FlgN is a flagellar biosynthesis protein from Saccharibacillus, and the sequence used here may be just one domain of it. The site was a helical surface mixing charged and hydrophobic side chains, and the binder was a 114-residue nanobody.

Target sequence: MSLKQLVGQLEQLNLSHIEMIEIAETKKEAVIKNDIDTFIATMNRESKLLKRIQGEDDLRAELAYAFMQERGIKSRLKLTIAEISRLVFDPDEKRELLDVHARLSETLHRLKAINETNKQLIEQALSFIDLSMELMAHRPDQEVTYQHPGAKSYGYGQSGMFNRRG

Starting nanobody: QVQLVESGGGLVQAEGSLRLSCLVSGDIFSRSILGWYRQAPGKQREFVARIYVDGDTDYADSVRGRFTISKDNSKKTLYLQMGSLQPEDTAVYYCRLRSAYDYWGQGTQVTVSS

Predicted structure:
């Protein structure tokens, strides 16, 4: 059944985002310790994992569409998991779908919080370098942060790392 | 229920070698991040090595080049090959599995004599 496959794919997305959390925590430590080699390694690992997550999310969308077609819904509308759950009538299956969705949502919130912390730490490091270079009359730049492909509430511009904060 | 059991610790002379093993019960081994941590007497637990789901690895600076982390998904076993051991490597070594939850082993003692 497409529902069981959809639930399994949401579990896989959750595990992949937990892996992204580990990378983000490692990046945080590297910034604090000024460990450039580890920082570069985490950025490379992050880029590779993002590509894998994109493929996993594409499959999730296909499985959601297949489930809706089984229920006679022919629209290409992208429904949220909460909206899809209203098409699930078996209470145990509905609970399973909503449970994995809740776990994934919590994981994404944790990842967003860590990425925001990392952005602030990197911005502080760049601001200190910028202040030091201002005393010597020079300006450096650089930073990368992961955001989930479907995340909508991430409000910074291209990279807040290049904006002075204070 | 996921359980982690370390083995392979013991007493070894400086410059010697040991291999630690961590046997994991549970289906999540191949989809989890695995690692080794250690705690010396009077110190906080510290990171030693980590292996990601795809096989990429991280090492603490103090062990890079001397230790090698690896895994065997079919045996659900995590390894730490420790070479060029020094007295400062003396610690209890803990296996870690990270998935939706963190799982830790009970630890295995490694003692390096001079």
């Amino acid at each position: 059944m497409s529902l069981k496959q959809l639930v399994g794919q949401l579990e896989q997305l959750n595990l992949s985002h937990i892996e992204m959390i580990e990378i983000a925590e490692t990046k945080k430590e590297a910034v604090i310790k000024n460990d450039i080699d580890t920082f570069i390694a985490t950025m490379n690992r992050e880029s590779k994992l993002l590509k894998r997550i994109q493929g996993e999310d594409d499959l999730r969308a296909e499985l959601a569409y297949a489930f809706m077609q089984e229920r006679g819904i022919k629209s290409r509308l992208k429904l949220t998991i909460a909206e899809i759950s209203r098409l699930v009538f078996d209470p145990d299956e509905k609970r399973e779908l909503l449970d994995v969705h809740a776990r994934l949502s919590e994981t994404l919130h944790r990842l967003k919080a860590i990425n925001e912390t990392n952005k602030q730490l990197i911005e502080q490091a760049l601001s200190f370098i910028d202040l030091s270079m201002e005393l010597m009359a020079h300006r450096p730049d650089q930073e990368v942060t992961y955001q989930h492909p479907g995340a909508k509430s991430y409000g910074y511009g291209q990279s807040g790392m290049f904006n002075r904060r204070g | 229920q996921v359980q982690l059991v370390e083995s392979g610790g013991g007493l070894v002379q400086a410059e010697g070698s040991l291999r630690l093993s961590c046997l994991v019960s549970g289906d999540i081994f191949s989809r989890s991040i695995l690692g080794w941590y250690r705690q010396a007497p009077g110190k906080q637990r510290e990171f030693v090595a980590r292996i990601y789901v795809d096989g990429d690895t991280d090492y603490a600076d103090s062990v890079r080049g001397r230790f090698t982390i690896s895994k065997d998904n079919s045996k659900k076993t995590l390894y730490l090959q420790m070479g060029s051991l020094q007295p400062e490597d003396t610690a209890v070594y803990y296996c870690r599995l990270r998935s939706a939850y963190d799982y830790w082993g009970q630890g295995t003692q490694v003692t390096v004599s001079s």

All structures and reported effects on binding came from computation, not from experiment. A script chose the swaps, and each variant was compared with its parent sequence, the best design up to that point. Nanobody residues are numbered sequentially along the chain, with no antibody numbering scheme.

## Variant 1

p.Arg50Asp was predicted to be strongly unfavorable for binding FlgN. The binder's Arg50, in CDR2, had rested against target Glu22, forming a salt bridge with it and a hydrogen bond with Thr26. With aspartate, no reliable complex emerged. A short, negative side chain probably could neither reach these partners nor complement the glutamate's charge.

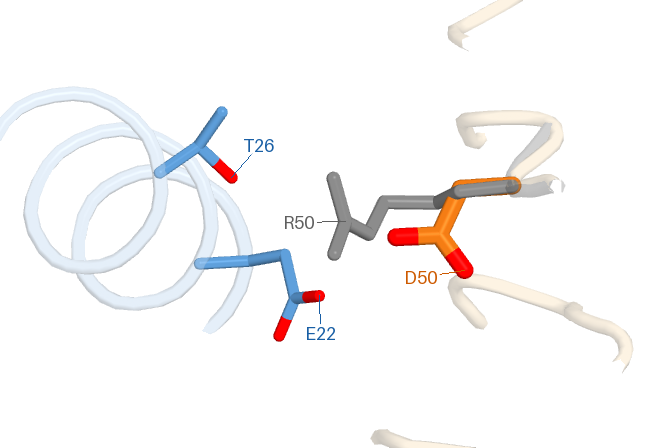
The p.Arg50Asp variant laid onto its parent's pose, with the old side chain gray, the new one orange and target Glu22 and Thr26 blue. In every panel, a dashed line is a polar contact in that particular model; the description keeps to bonds found in a majority of the models.

## Variant 2

Introducing p.Ile33Val gave tighter predicted binding. In CDR1, isoleucine had lain against target Glu19 and Glu22, whereas valine kept only the Glu19 contact. Elsewhere, binder Val53 gained a backbone hydrogen bond to Glu19. Trimming a methyl group may have let the neighboring loop settle closer. This variant became the parent sequence.

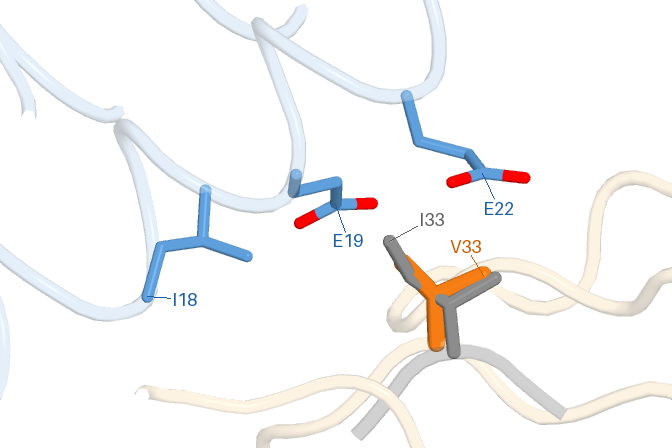
Close-up of p.Ile33Val with target Ile18, Glu19 and Glu22.

## Variant 3

With p.Arg98Thr in place, the modelled binder fell far short of the parent sequence. Arg98, in CDR3, had leaned on target Ile18 and formed salt bridges with Glu22 and Glu25, despite the like charge of target Arg110 nearby. The variant could not be docked with confidence, which suggested that this parent relied on arginine's reach and charge.

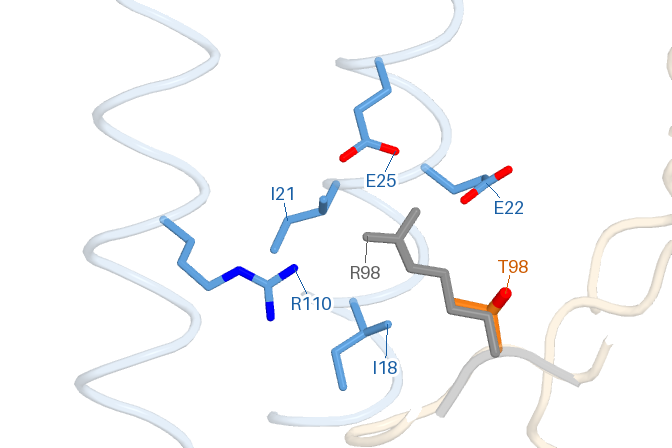
The p.Arg98Thr variant laid onto its parent's pose, near target Ile18, Ile21, Glu22, Glu25 and Arg110.

## Variant 4

In silico, p.Arg50Tyr + p.Ser99Arg sharply lowered affinity for the target. Tyrosine could not reproduce the salt bridge from binder Arg50 to target Glu22. In CDR3, a long, charged side chain replaced a serine that had only grazed target Leu15 and Ile18. The placement became uncertain, and either swap could have been responsible.

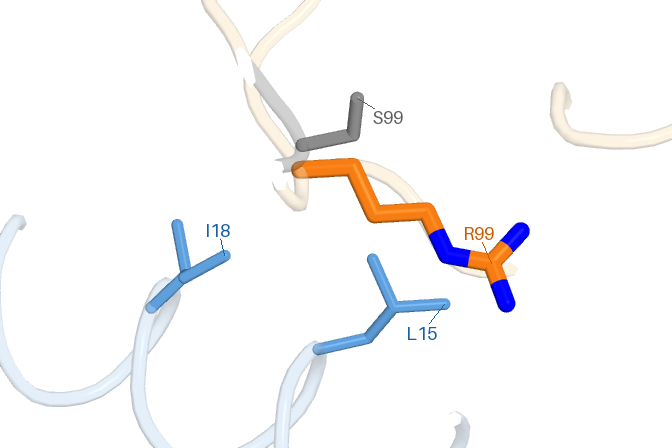
The p.Ser99Arg swap near target Leu15 and Ile18, with the variant laid onto its parent's pose.

## Variant 5

p.Arg50Tyr + p.Asp56Ser was a large predicted loss for binding. The pair removed opposite charges from CDR2: Arg50 had bridged to target Glu22, while Asp56 had sat against target Arg45 and formed salt bridges with it and Lys48. No dependable binding mode remained. Neutral hydroxyl groups were presumably poor substitutes, though the swaps' separate shares were unknown.

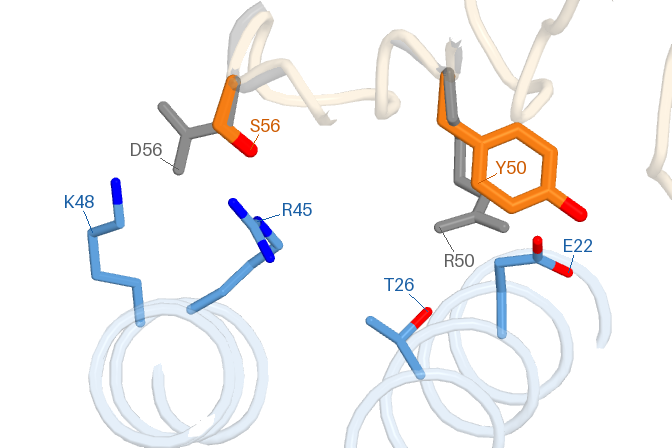
The p.Arg50Tyr + p.Asp56Ser variant laid onto its parent's pose, near target Glu22, Thr26, Arg45 and Lys48.

## Variant 6

For binding FlgN, p.Arg98Leu + p.Ser99Thr was computed to be highly unfavorable. Leucine might have covered target Ile18, but it had no charge to offer Glu22 and Glu25. Threonine added just a methyl group at a marginal contact. The model found no convincing arrangement, and the missing arginine was the likelier cause, although the pair did not isolate it.

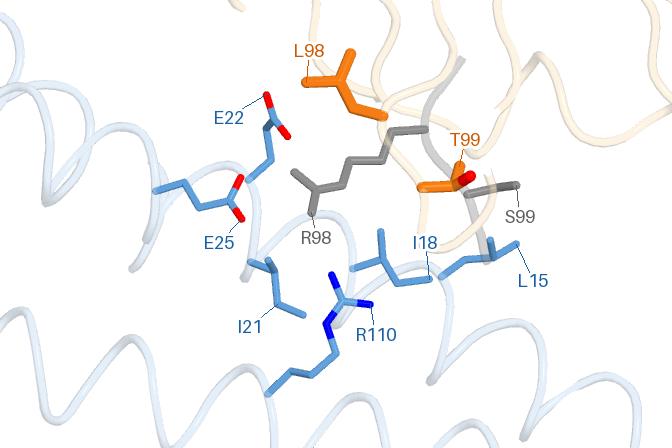
The p.Arg98Leu + p.Ser99Thr variant laid onto its parent's pose, near target Leu15, Ile18, Ile21, Glu22, Glu25 and Arg110.

## Variant 7

When p.Ser99Leu was introduced, predicted binding loosened. The binder's serine had skimmed target Leu15 and Ile18, which might have seemed natural partners for leucine. Instead, the nanobody adopted a different pose, with Leu99 against target Met133. The larger side chain may have fitted poorly at the original site.

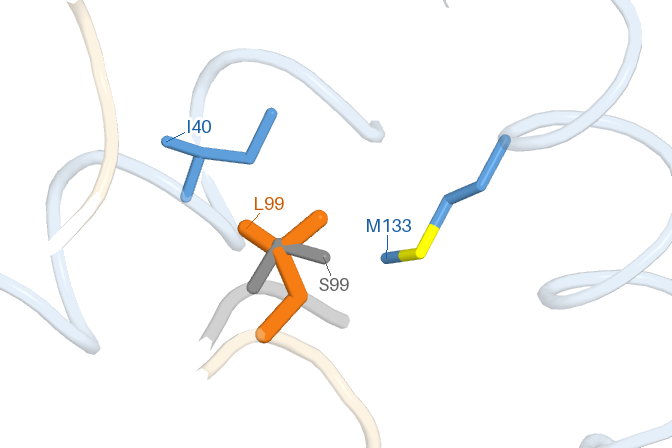
Close-up of p.Ser99Leu with the old binder laid onto the new pose, near target Ile40 and Met133.

## Variant 8

Carrying p.Arg98Tyr, the binder was predicted to underperform the parent sequence badly. Tyrosine offered bulk and a hydroxyl, but could not replace arginine's salt bridges to target Glu22 and Glu25. It yielded no trustworthy pose, so size alone apparently did not satisfy this position.

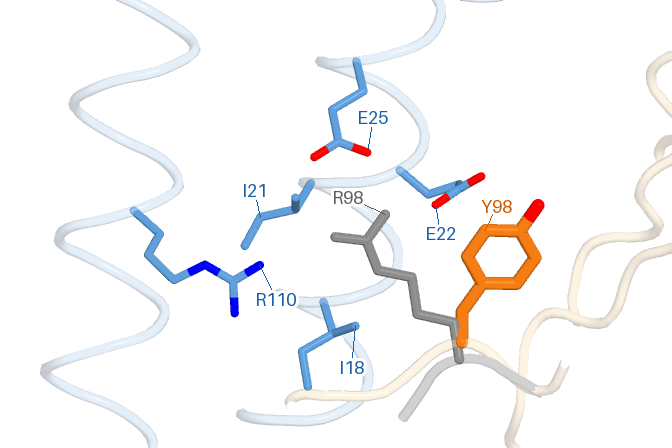
The p.Arg98Tyr variant laid onto its parent's pose, near target Ile18, Ile21, Glu22, Glu25 and Arg110.

## Variant 9

By calculation, p.Asp56Ser reduced affinity steeply. Even with binder Arg50 intact, removing the carboxylate that had paired with target Arg45 and Lys48 left the complex poorly defined. This swap alone was therefore enough to do the damage, probably because that basic patch needed a negative partner.

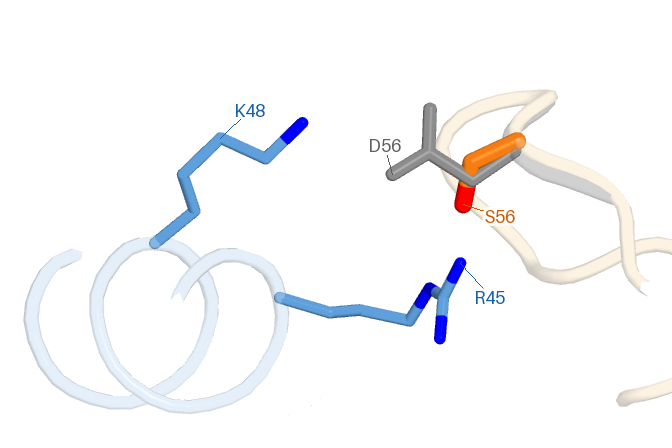
The p.Asp56Ser variant laid onto its parent's pose, near target Arg45 and Lys48.

## Variant 10

p.Ala100Pro was a heavy loss for modelled binding. Ala100, in CDR3, had made only glancing contact with target Asn14, Leu15 and Ile18, too little to explain why the variant lacked a credible pose. Proline restricts the backbone and removes its amide hydrogen, so it may have distorted the loop carrying Arg98.

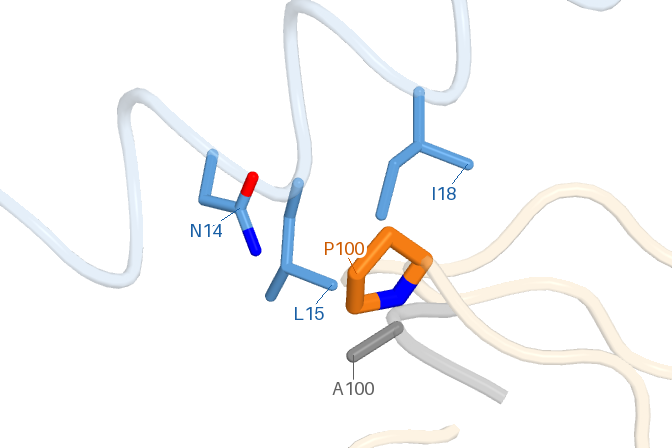
The p.Ala100Pro variant laid onto its parent's pose, near target Asn14, Leu15 and Ile18.

## Variant 11

The prediction for p.Thr57Glu + p.Ser99Pro against FlgN was very unfavorable. Binder Thr57, in CDR2, had brushed target Arg45, and Ser99 had lain at the edge of Leu15 and Ile18. Glutamate could in principle have paired with Arg45, but no firm placement was obtained. Proline may have strained CDR3, though neither swap was tested alone.

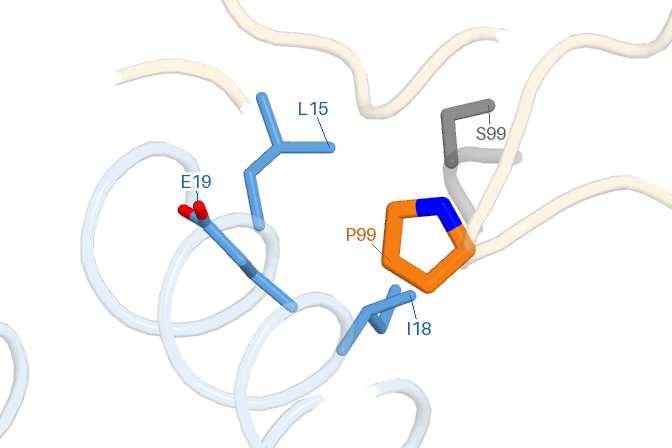
The p.Ser99Pro swap near target Leu15, Ile18 and Glu19, with the variant laid onto its parent's pose.

## Variant 12

Introducing p.Arg31Ala + p.Ala100Gly led to looser computed binding. Arg31, in CDR1, had rested on target Leu15, with Ala100 lightly touching the same area. The nanobody took up another pose, in which Ala31 met target Met43 and the Gly100 backbone hydrogen-bonded to Glu46. Less surface on CDR1, more flexibility in CDR3, or both may have undermined the original fit.

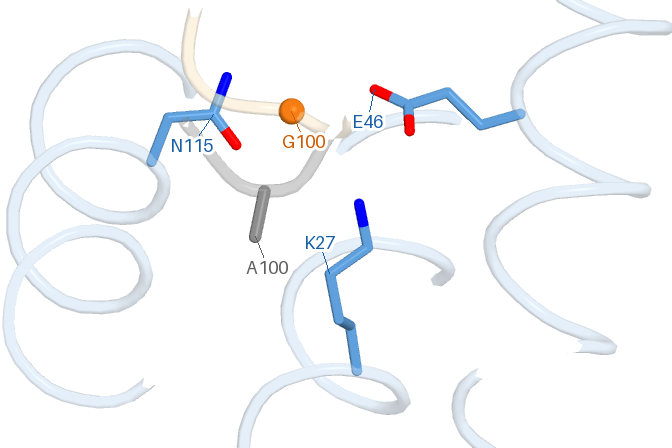
Close-up of p.Ala100Gly with the old binder laid onto the new pose, near target Lys27, Glu46 and Asn115.

## Variant 13

With p.Ser99Phe, the binder trailed the parent sequence by a wide margin in the model. An aromatic ring replaced the serine beside target Leu15 and Ile18, and the nanobody could no longer be placed reliably. As with leucine, the light original contact apparently did not mean there was room to fill.

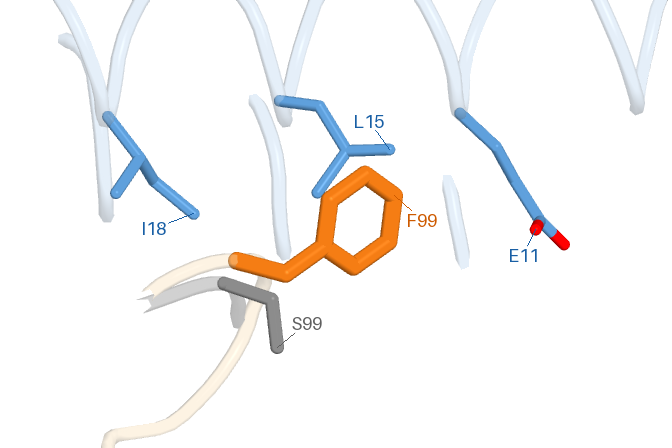
The p.Ser99Phe variant laid onto its parent's pose, near target Glu11, Leu15 and Ile18.

## Variant 14

In silico, p.Tyr52Trp + p.Ser99Thr raised affinity for the target. In CDR2, Tyr52 had packed against target Glu19, Ile23 and Arg45, and tryptophan covered Glu22, Ile23 and Arg45. Its broader ring plausibly suited the isoleucine and the aliphatic stems of the charged residues. Thr99 just grazed Ile18.

Binder Arg31 gained a hydrogen bond to Gln12, Arg96 gained a salt bridge to Glu25, and Asp54 traded Lys48 for Arg45 while moving clear of Glu19's like charge. Val53 lost its backbone hydrogen bond. Neither swap could be credited alone, and both entered the parent sequence.

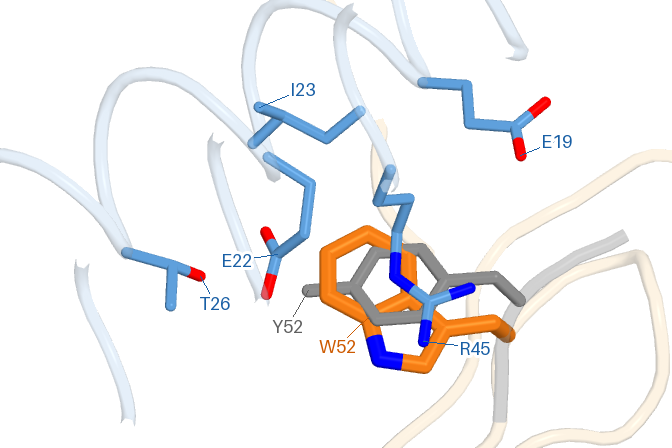
Close-up of p.Tyr52Trp with target Glu19, Glu22, Ile23, Thr26 and Arg45.

## Variant 15

p.Val53Ile + p.Arg98Thr was a major predicted loss for binding. In CDR2, valine had touched only target Glu19, while isoleucine also reached Leu15 and Ile18 and made a backbone hydrogen bond to Glu19. Thr98, however, offered only a hydrogen bond to Glu22 in place of arginine's packing and its salt bridges to Glu22 and Glu25.

The pose shifted, and binder Ile28, Arg31 and Asp56 lost contacts with Leu15, Gln12 and Arg45, respectively. Given variant 3, the arginine's removal was the likelier cause.

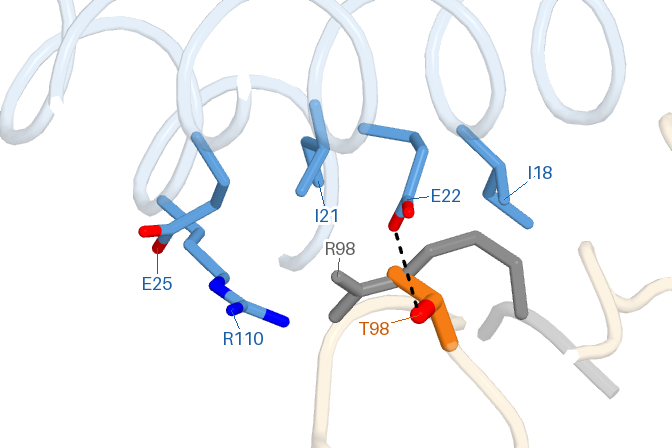
Close-up of p.Arg98Thr with target Ile18, Ile21, Glu22, Glu25 and Arg110.

## Variant 16

p.Thr99Asn came out strongly unfavorable in the modelled complex with FlgN. Like threonine, asparagine hardly engaged the target, skimming Leu15 and Ile18. Binder Asp54 and Asp56 gained salt bridges to Lys48, and Asp58 gained one to Arg45. Meanwhile, Asp54 lost its bridge to Arg45, Arg50 stopped packing against Glu22, and Ile28 left Leu15. These exchanges did not clearly explain so large a drop.

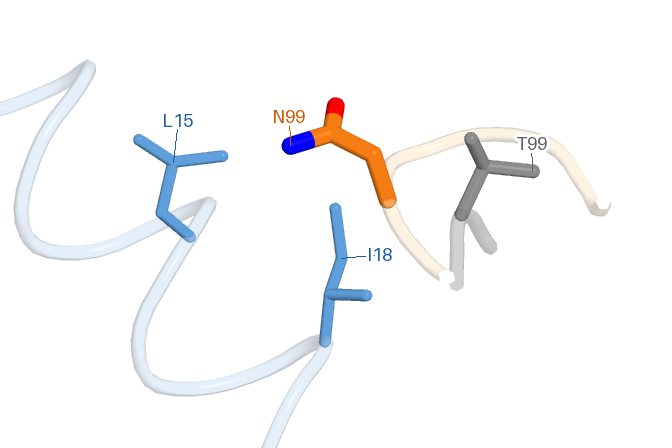
Close-up of p.Thr99Asn with target Leu15 and Ile18.

## Variant 17

Introducing p.Val53Ile + p.Asp102Ile tightened predicted binding. Ile53 again extended from target Glu19 to Leu15 and Ile18 and made the backbone hydrogen bond, this time with binder Arg98 present and newly resting on Ile21. Position 102, in CDR3, had no lasting target contact before or after.

Better hydrophobic cover may have helped, as may removing a negative charge from a binder facing a glutamate-rich helix. The gain came although Asp54 drew near Glu19, and Ile28, Arg31 and Arg96 lost contacts with Leu15, Gln12 and Glu25, respectively. Both swaps were carried forward.

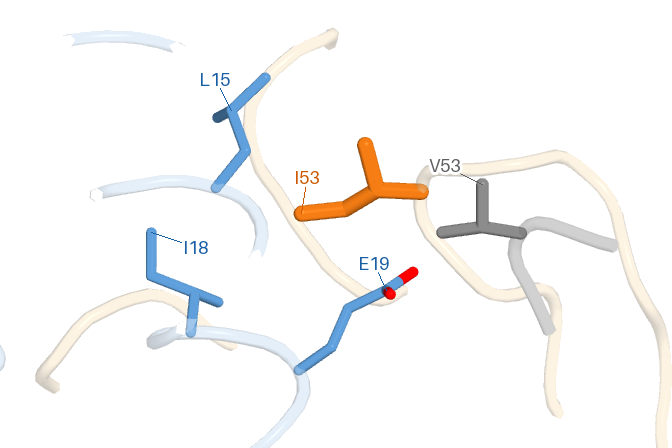
Close-up of p.Val53Ile with target Leu15, Ile18 and Glu19.

## Variant 18

With p.Arg98Thr + p.Tyr101Arg in place, the binder roughly matched the parent sequence in predicted binding. Thr98 packed against and hydrogen-bonded to target Glu22, replacing arginine's salt bridge there and giving up Ile21. In CDR3, Tyr101 had contacted target Glu106 through packing and a hydrogen bond, whereas Arg101 formed a salt bridge with it, close to the like-charged Arg110.

Binder Ala100 and Ile102 also came to rest on Glu106 and Glu25, respectively. These contacts may have offset the loss of Arg98, or this parent may have depended on it less. The swaps were not kept.

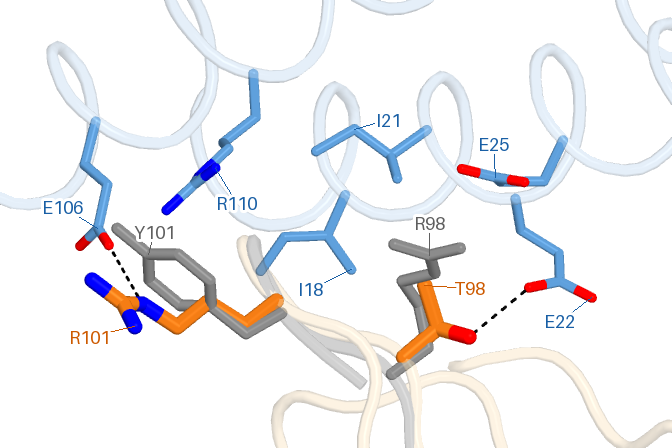
Close-up of p.Arg98Thr + p.Tyr101Arg with target Ile18, Ile21, Glu22, Glu25, Glu106 and Arg110.

## Final design and target preferences

The best design was variant 17, which differed from the start by p.Ile33Val + p.Tyr52Trp + p.Val53Ile + p.Ser99Thr + p.Asp102Ile. Its interface was modelled with confidence, and its predicted binding was far better than the starting nanobody's.

Final nanobody: QVQLVESGGGLVQAEGSLRLSCLVSGDIFSRSVLGWYRQAPGKQREFVARIWIDGDTDYADSVRGRFTISKDNSKKTLYLQMGSLQPEDTAVYYCRLRTAYIYWGQGTQVTVSS

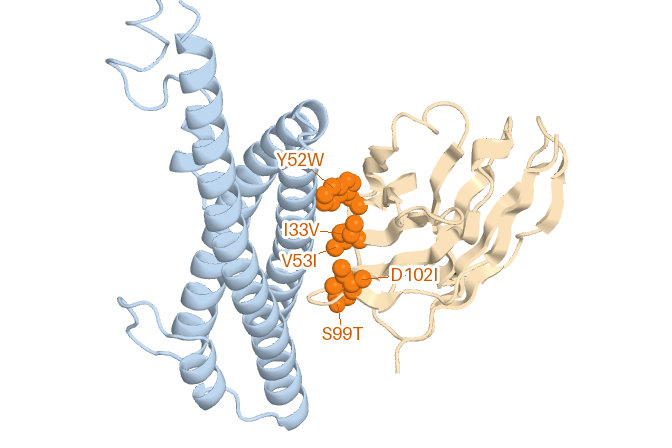
The whole final complex, with the target pale blue, the binder pale orange and the side chains that differ from the start as orange spheres.

The predictions favored a binder that met FlgN's charges with opposite ones. Binder Arg50, Arg96 and Arg98 converged on target Glu22, while Asp54 and Asp56 paired with Arg45, and Asp54 also with Arg52. At the edges, binder Arg31 bridged to Glu11 and Tyr101 hydrogen-bonded to Glu106.

Alongside these charges, the models favored fitted packing: a compact valine at binder position 33 against Glu19 and Glu22, a broad aromatic at 52 over Ile23 and Arg45, and isoleucine at 53 across Leu15, Ile18 and Glu19. The last two were supported only in combination with other swaps.

The predictions argued against removing the charge at binder positions 50 or 56, and against losing Arg98, which was tolerated only in a later parent that also received Arg101. They favored serine or threonine at 99, where every variant with a larger side chain or proline fared worse, and disfavored proline at 100.